Editing a minibinder against a DUF1569 domain-containing protein

The target was a DUF1569 domain-containing protein from Crocinitomicaceae, possibly a single domain of it: MPFIQPDLETFLHYLNKLDASTKPLWGKMNAQRMVEHLSDVIYMSTGTEQFELLIPEEKVEKAKAWLASDKPMPKEFNVPFAPEEYTLRNEELELAVDEFVDAWLVYEEYYASNPGKENLHPFYGYLNKVEWDRIHSKHFTHHFEQFGLM

The starting design was a 91-residue minibinder: GAYEELRRIFEQLKEDIREILENHDSPKAVFVLVNKAAMKRYAQFFKVSEENGVLDEELDELIWQVFVILPGFFFSPDINLKALLREWLKK

Here is the predicted structure of the unmutated complex.
């Protein structure tokens, strides 16, 4: 399954179809929470927060093989439960999208200024920019599909 | 034998997870505790496999499924983690 190209023009093409009332096709996340979640994952890729590895070290190679594959992120099971409460940090969706754009620009500049830098992903080990781009491509594709944008 | 030890470790992991689900309601607490239990039991499992030259691919894959469930929650935090783990416990 093809994943979106990891660039702002492509992201904004899809996000321009999103408004605050857009409902997900599965799951319980609202539109603004989804966008803020995407920014959170971008922040991980720039090392703003340090994580520890959450899978066995012996399994990192297997996890990276999945990342390199064409397998998509799994969709939510049909479960009736509400998600745990969360607090939105932006006043409105447009501001959340502004934050997302800023986060991506910082991410691009970070790796442009630090070629070859690796940052730890709790489930995939130390990743370079190419590997982080693939995570973002899979992750953003999953959520854009979740909200009917693709 | 070594195979029996591998099965025993797997069953201990299932019991660890049952206890966690019985005693904790918060998905975040469940995430942290299940990860710690799975890491501990996989380390035991891997050591027995290496020391005895035994491969049990079915049990290894079943334990790995716990680590697939956890990143699923990380990427889609609206997943019902406890429900997924309860389904896994039926293995």
């Amino acid at each position: 399954m093809p994943f979106i190209q990891p660039d702002l023009e492509t992201f904004l093409h899809y996000l321009n179809k999103l408004d605050a009332s857009t409902k997900p096709l599965w799951g319980k996340m609202n539109a603004q929470r989804m966008v803020e979640h995407l920014s959170d994952v971008i922040y991980m890729s720039t090392g703003t927060e340090q994580f520890e590895l959450l899978i066995p070290e012996e399994k990192v190679e297997k996890a990276k093989a999945w990342l390199a594959s064409d397998k998509p992120m799994p969709k939510e099971f049909n479960v009736p439960f509400a998600p745990e409460e969360y607090t939105l940090r932006n006043e409105e969706l447009e501001l959340a999208v502004d934050e997302f754009v800023d986060a991506w620009l910082v991410y691009e500049e970070y790796y442009a200024s630090n070629p070859g830098k690796e940052n730890l992903h709790p489930f995939y080990g130390y990743l370079n920019k190419v590997e982080w781009d693939r995570i973002h491509s899979k992750h953003f594709t999953h959520h854009f599909e979740q909200f009917g944008l693709m | 034998g070594a195979y029996e030890e591998l099965r025993r470790i797997f069953e201990q992991l299932k019991e660890d997870i049952r206890e966690i689900l019985e005693n904790h309601d918060s998905p975040k607490a469940v995430f942290v505790l299940v990860n710690k239990a799975a890491m501990k039991r996989y380390a035991q499992f891997f050591k027995v496999s290496e020391e005895n030259g035994v491969l049990d691919e079915e049990l290894d894959e079943l334990i790995w499924q716990v680590f697939v469930i956890l990143p699923g929650f990380f990427f889609s935090p609206d997943i019902n983690l406890k429900a997924l783990l309860r389904e896994w416990l039926k293995k």

The site had two main parts. Binder helices 2 and 3 lay against the target's nonpolar L54, I55 and P56 and the charged E58, K59 and K62 that followed. The end of helix 3 and the next loop met the target's F123, Y124, M29 and a histidine cluster (H37, H139, H142 and H143). All structures and binding effects described here were computed, and none has been tested by experiment. Each round edited the best design so far, called the template.

1. F46K replaced a helix 2 phenylalanine that rested against the target's E58. The edit was computed to be favorable and was carried forward. The lysine still lay along E58 and added a salt bridge to it. A positive charge probably suited this acidic neighbor, though contacts also shifted elsewhere, so the bridge may not have been the whole explanation.

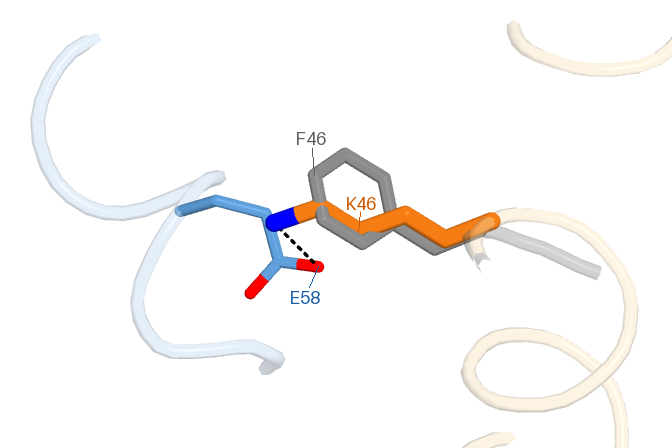
F46K beside target E58, with the old side chain in gray, the new one in orange and the target in blue. These views use one predicted model apiece and draw its polar contacts as dashes; the text counts only contacts that most of the models share.

2. G72R put arginine in place of a helix 3 glycine that only grazed the target's F77. This variant was expected to be a stronger binder and became the template. R72 formed a salt bridge with target E76, suggesting that the long, basic side chain had reached a partner unavailable to glycine.

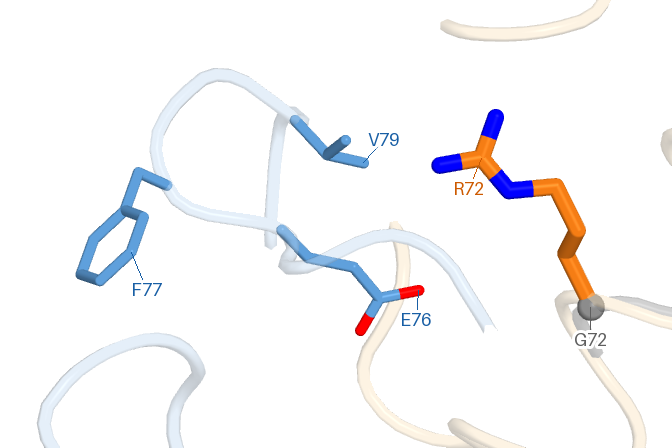
G72R with target E76, F77 and V79.

3. F31H changed a helix 2 ring that sat against the target's L54 and F123. It was predicted to destabilize the complex greatly and was discarded. Histidine hardly reached either residue, binder L70 lost its contact with target F123, and backbone hydrogen bonds to target P80 and A82 disappeared. The smaller, more polar ring was probably a poor filler for this hydrophobic space.

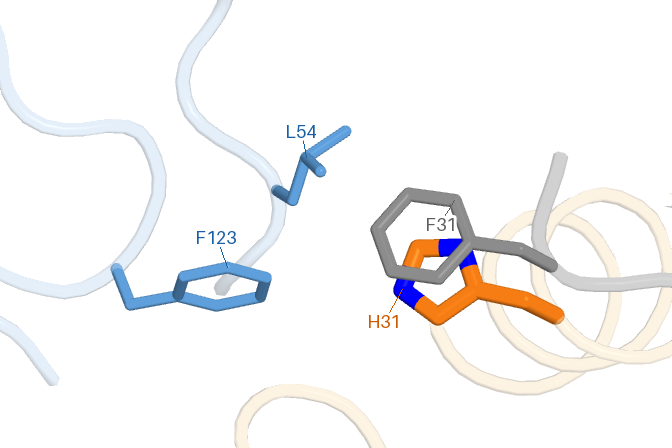
F31H with target L54 and F123.

4. F67Y added a hydroxyl to a helix 3 ring lying across the target's L54, I55 and P56. The result was expected to be a weaker binder, so the template kept phenylalanine. Tyrosine touched I55 and P56 but not L54, and binder W64 lost contact with I55. The cost may have come from this looser packing more than from the hydroxyl itself.

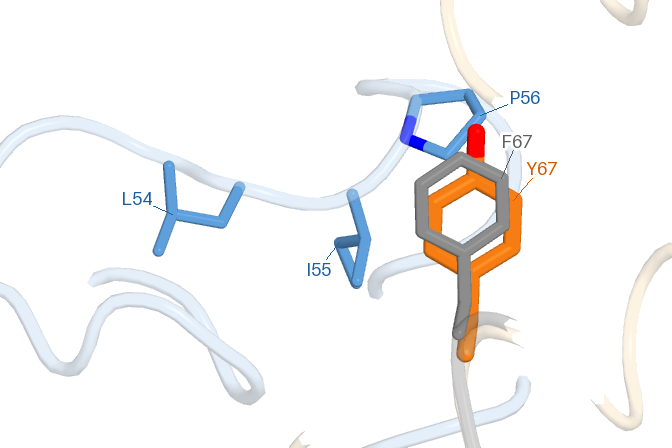
F67Y with target L54, I55 and P56.

5. K46F restored the original phenylalanine, removing the lysine that paired with the target's E58. The edit was computed to be strongly unfavorable, and K46 stayed. The variant could not be placed reliably on the target, so there were no trustworthy contacts to explain the drop, and it could not be blamed simply on the missing salt bridge.

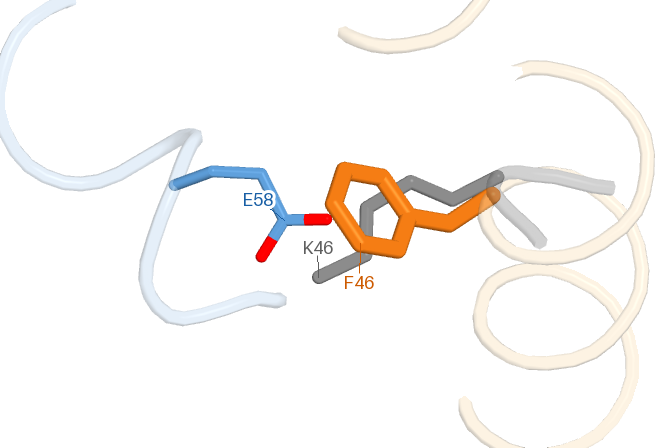
K46F near target E58, with the variant laid onto the earlier design's pose.

6. N35L replaced a helix 2 asparagine that touched the target's L54 and hydrogen-bonded to its backbone. Predicted to destabilize the complex, the edit was dropped. Leucine still touched L54, but its side chain could not form the hydrogen bond, which was the likely loss. Even a hydrophobic target residue has a polar backbone that may need a partner.

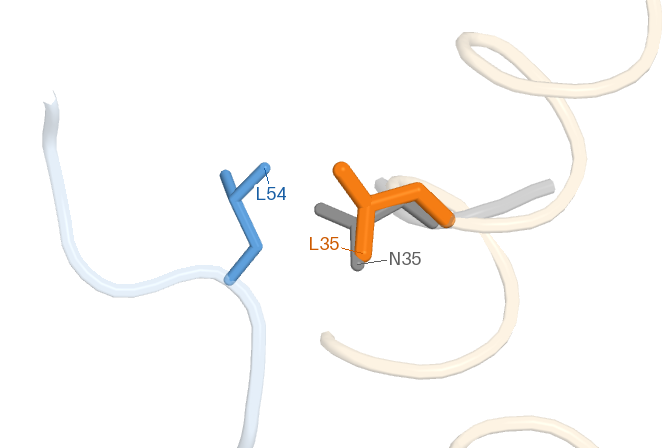
N35L beside target L54.

7. P71M exchanged a helix 3 proline, in contact with the target's F123, for methionine. The edit was predicted to stabilize the complex and entered the template. M71 reached both F123 and Y124 of the target, while binder F74 gained a contact with target H121. The longer side chain probably covered the aromatic patch more fully, and removing a proline may also have eased the helix.

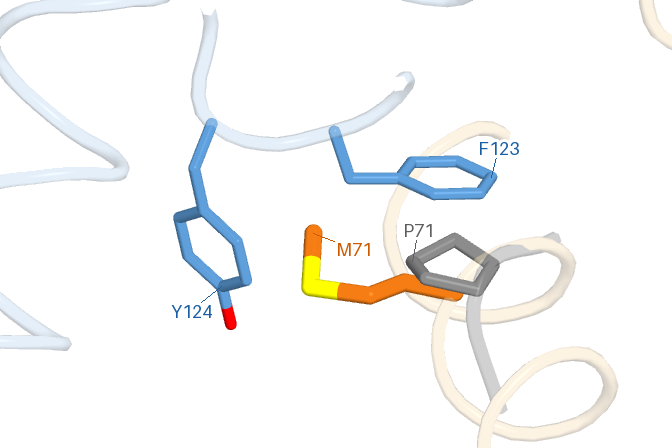
P71M with target F123 and Y124.

8. F74L shrank a helix 3 side chain that touched the target's M44, H121, P122 and F123. Predicted binding was about the same, and the template was left alone. Of those partners, leucine retained only F123, which suggested that the ring's other contacts added little.

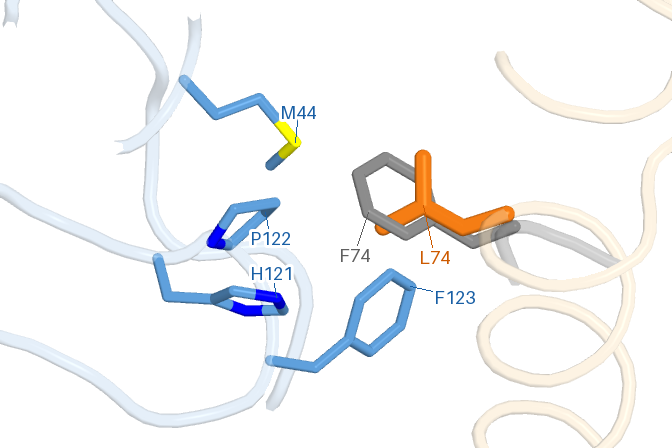
F74L with target M44, H121, P122 and F123.

9. F67Y was tried again, now with M71 present, on the ring that covered the target's L54, I55 and P56. This time it was computed to be roughly neutral, and it was not adopted. Tyrosine kept all of those contacts. Its penalty in round 4 therefore seemed to depend on the template or on the particular modeled pose.

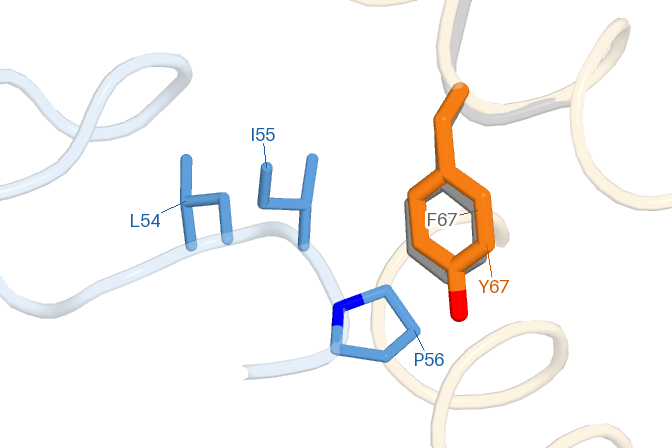
F67Y against target L54, I55 and P56.

10. F67M put a flexible chain where the same ring met the target's L54, I55 and P56. The variant was expected to bind about as well as the template, which stayed as it was. Methionine held I55 and P56, while binder M39 picked up L54 and perhaps compensated for the missing ring.

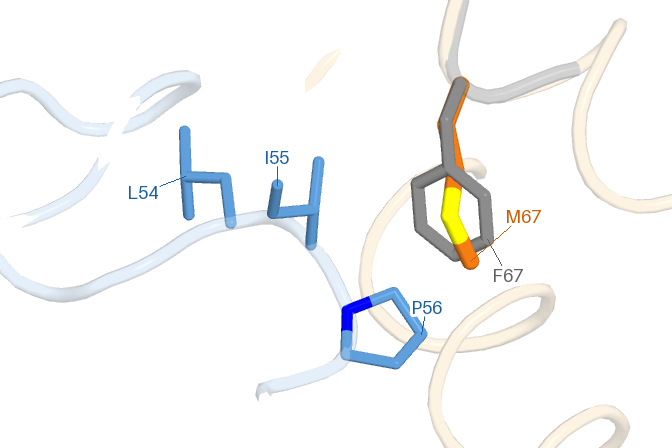
F67M with target L54, I55 and P56.

11. D78V altered a loop aspartate that hydrogen-bonded to the target's Q146 and to the backbone of K28 and M29, while also resting on M29. The edit was computed to be unfavorable and was set aside. Valine touched target M29 and F81 and made a backbone hydrogen bond with A82, but the aspartate's bonds were gone, and binder S76 switched from target H142 to E76. The new packing apparently did not repay the lost polar contacts.

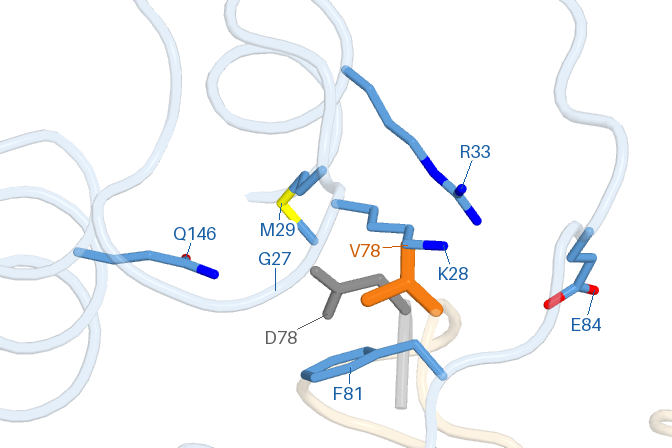
D78V with nearby target residues, including K28, M29, F81 and Q146.

12. F67L substituted a branched aliphatic side chain for the ring over the target's L54, I55 and P56. No clear change in binding was predicted, and F67 remained. Like methionine, leucine touched I55 and P56 and left L54 to binder M39. Nonpolar bulk seemed sufficient here, with or without a ring.

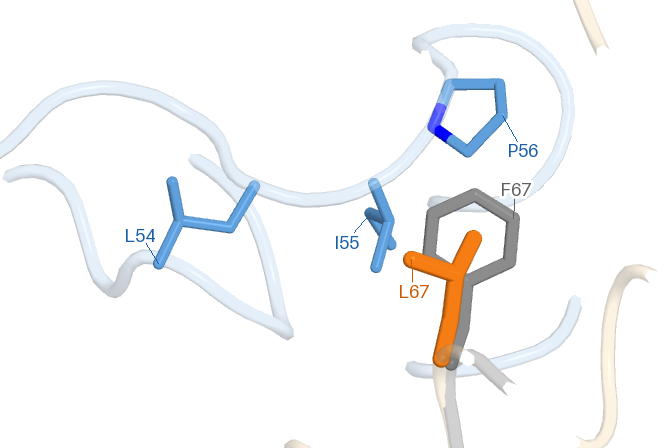
F67L with target L54, I55 and P56.

13. K46F again removed the lysine that bridged to the target's E58, this time from the template containing M71. The edit was computed to be about neutral and was not kept. Phenylalanine lay against E58 without a salt bridge, and binder Y42 lost its contact with that residue. The contacts did not explain the contrast with rounds 1 and 5, but the bridge appeared dispensable in this background.

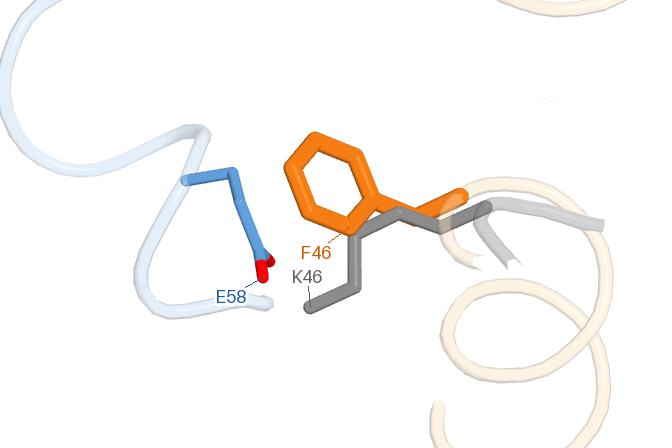
K46F beside target E58.

14. M71R introduced a charge where methionine lay on the target's F123 and Y124. The complex was predicted to be about as stable as before, so M71 stayed. Arginine touched the same rings, probably using the nonpolar stretch of its side chain. Together with round 7, this suggested that reach, or the absence of proline, mattered more than charge.

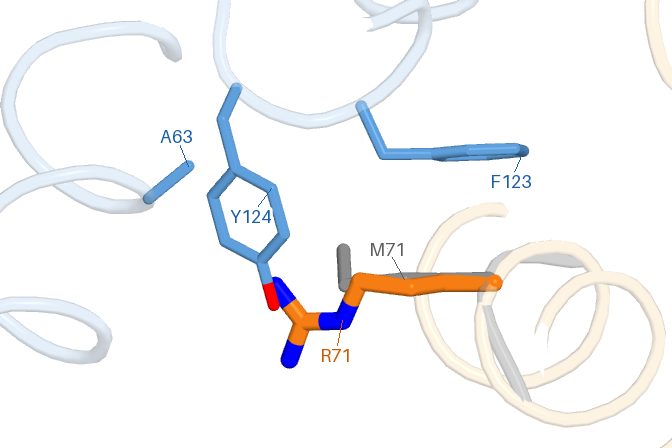
M71R with target A63, F123 and Y124.

15. Y42F removed the hydroxyl from a helix 2 tyrosine touching the target's P56, E58 and K59. Expected binding was essentially unchanged, and the template retained tyrosine. Phenylalanine met the same residues, so the ring probably did most of the work.

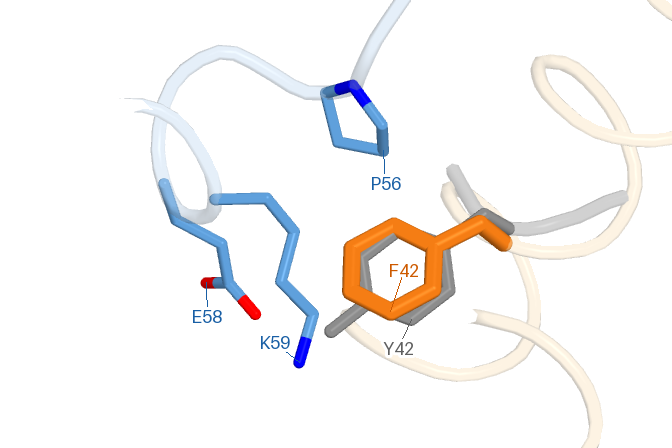
Y42F with target P56, E58 and K59.

16. W64R replaced a helix 3 tryptophan nestled against the target's I55, K59 and K62. The variant was expected to be a weaker binder and was rejected. Arginine lost that packing and put a positive charge near target K62, whose salt bridge with binder E61 disappeared. Both the loss of a broad nonpolar surface and charge repulsion probably contributed.

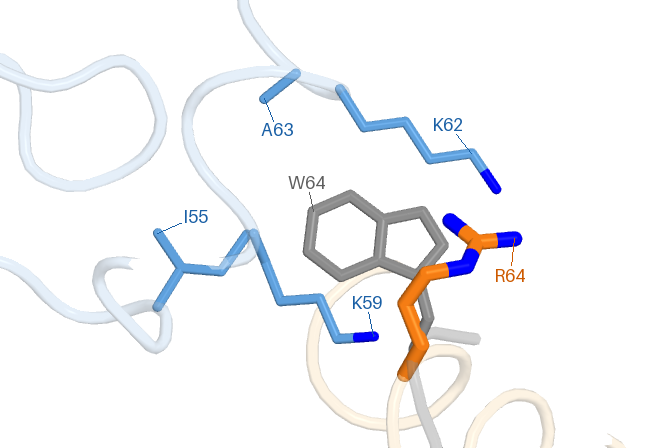
W64R with target I55, K59, K62 and A63.

17. V32A trimmed a helix 2 valine that had no consistent contact with the target. The computed effect was negligible, and the edit was not carried forward. Alanine made no lasting contact either, as would fit a position outside the interface.

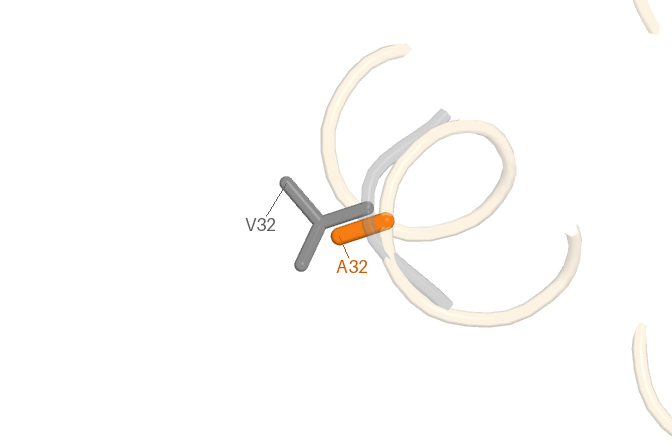
V32A, with no target residue close enough to be drawn.

18. D78F placed a ring where the loop aspartate bonded to the target's Q146 and the backbone of K28 and M29. It was predicted to destabilize the complex, so D78 stayed. Like valine, phenylalanine touched target M29 and F81 and bonded through its backbone to A82. The aspartate's bonds were lost, as were those from the binder's F75 backbone to target H139 and H143. This position seemed to need hydrogen-bond acceptors more than nonpolar bulk.

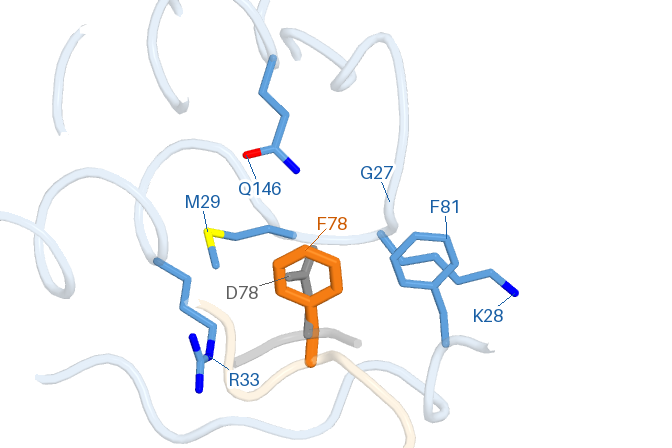
D78F with nearby target residues, including K28, M29, F81 and Q146.

The best design was the template from round 7, which carried F46K, G72R and P71M. It was expected to be a much stronger binder than the start, and its interface was modeled with confidence.

Its sequence was: GAYEELRRIFEQLKEDIREILENHDSPKAVFVLVNKAAMKRYAQFKKVSEENGVLDEELDELIWQVFVILMRFFFSPDINLKALLREWLKK

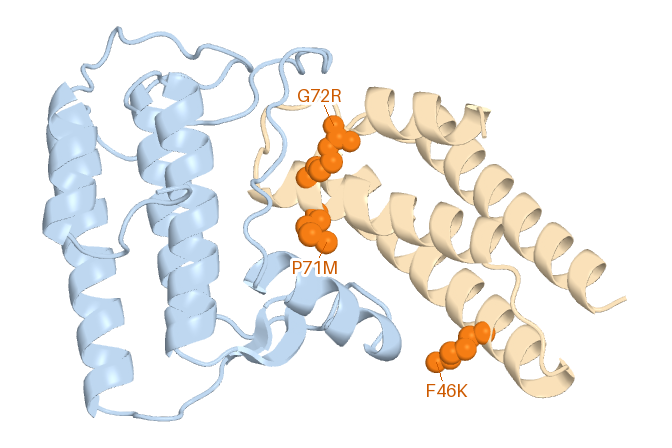
The whole final complex, with the target in pale blue, the binder in pale orange and the side chains that differ from the start as orange spheres.

Against this target, the predictions favored nonpolar cover for the L54 to P56 stretch and the F123 and Y124 patch. On the binder, that meant a hydrophobic ring at 31, a broad aromatic side chain at 64, and a long one, methionine or arginine, in place of proline at 71. Other binder positions were more forgiving: 42 accepted phenylalanine, 74 accepted leucine, and 67 accepted methionine or leucine, with mixed results for tyrosine.

Around that core, the predictions favored well-placed polar groups: binder N35 for the backbone of target L54, binder D78 for target K28, M29 and Q146, and binder R72 opposite target E76. Lysine at binder position 46 suited target E58, though its advantage varied with the template. Binder F75 and S76 engaged the histidine cluster but were never edited, so their importance remained untested. The changes to avoid, by these predictions, were a smaller polar ring at 31, a positive charge at 64 beside the target's K62, and nonpolar replacements that gave up the hydrogen bonds at 35 or 78.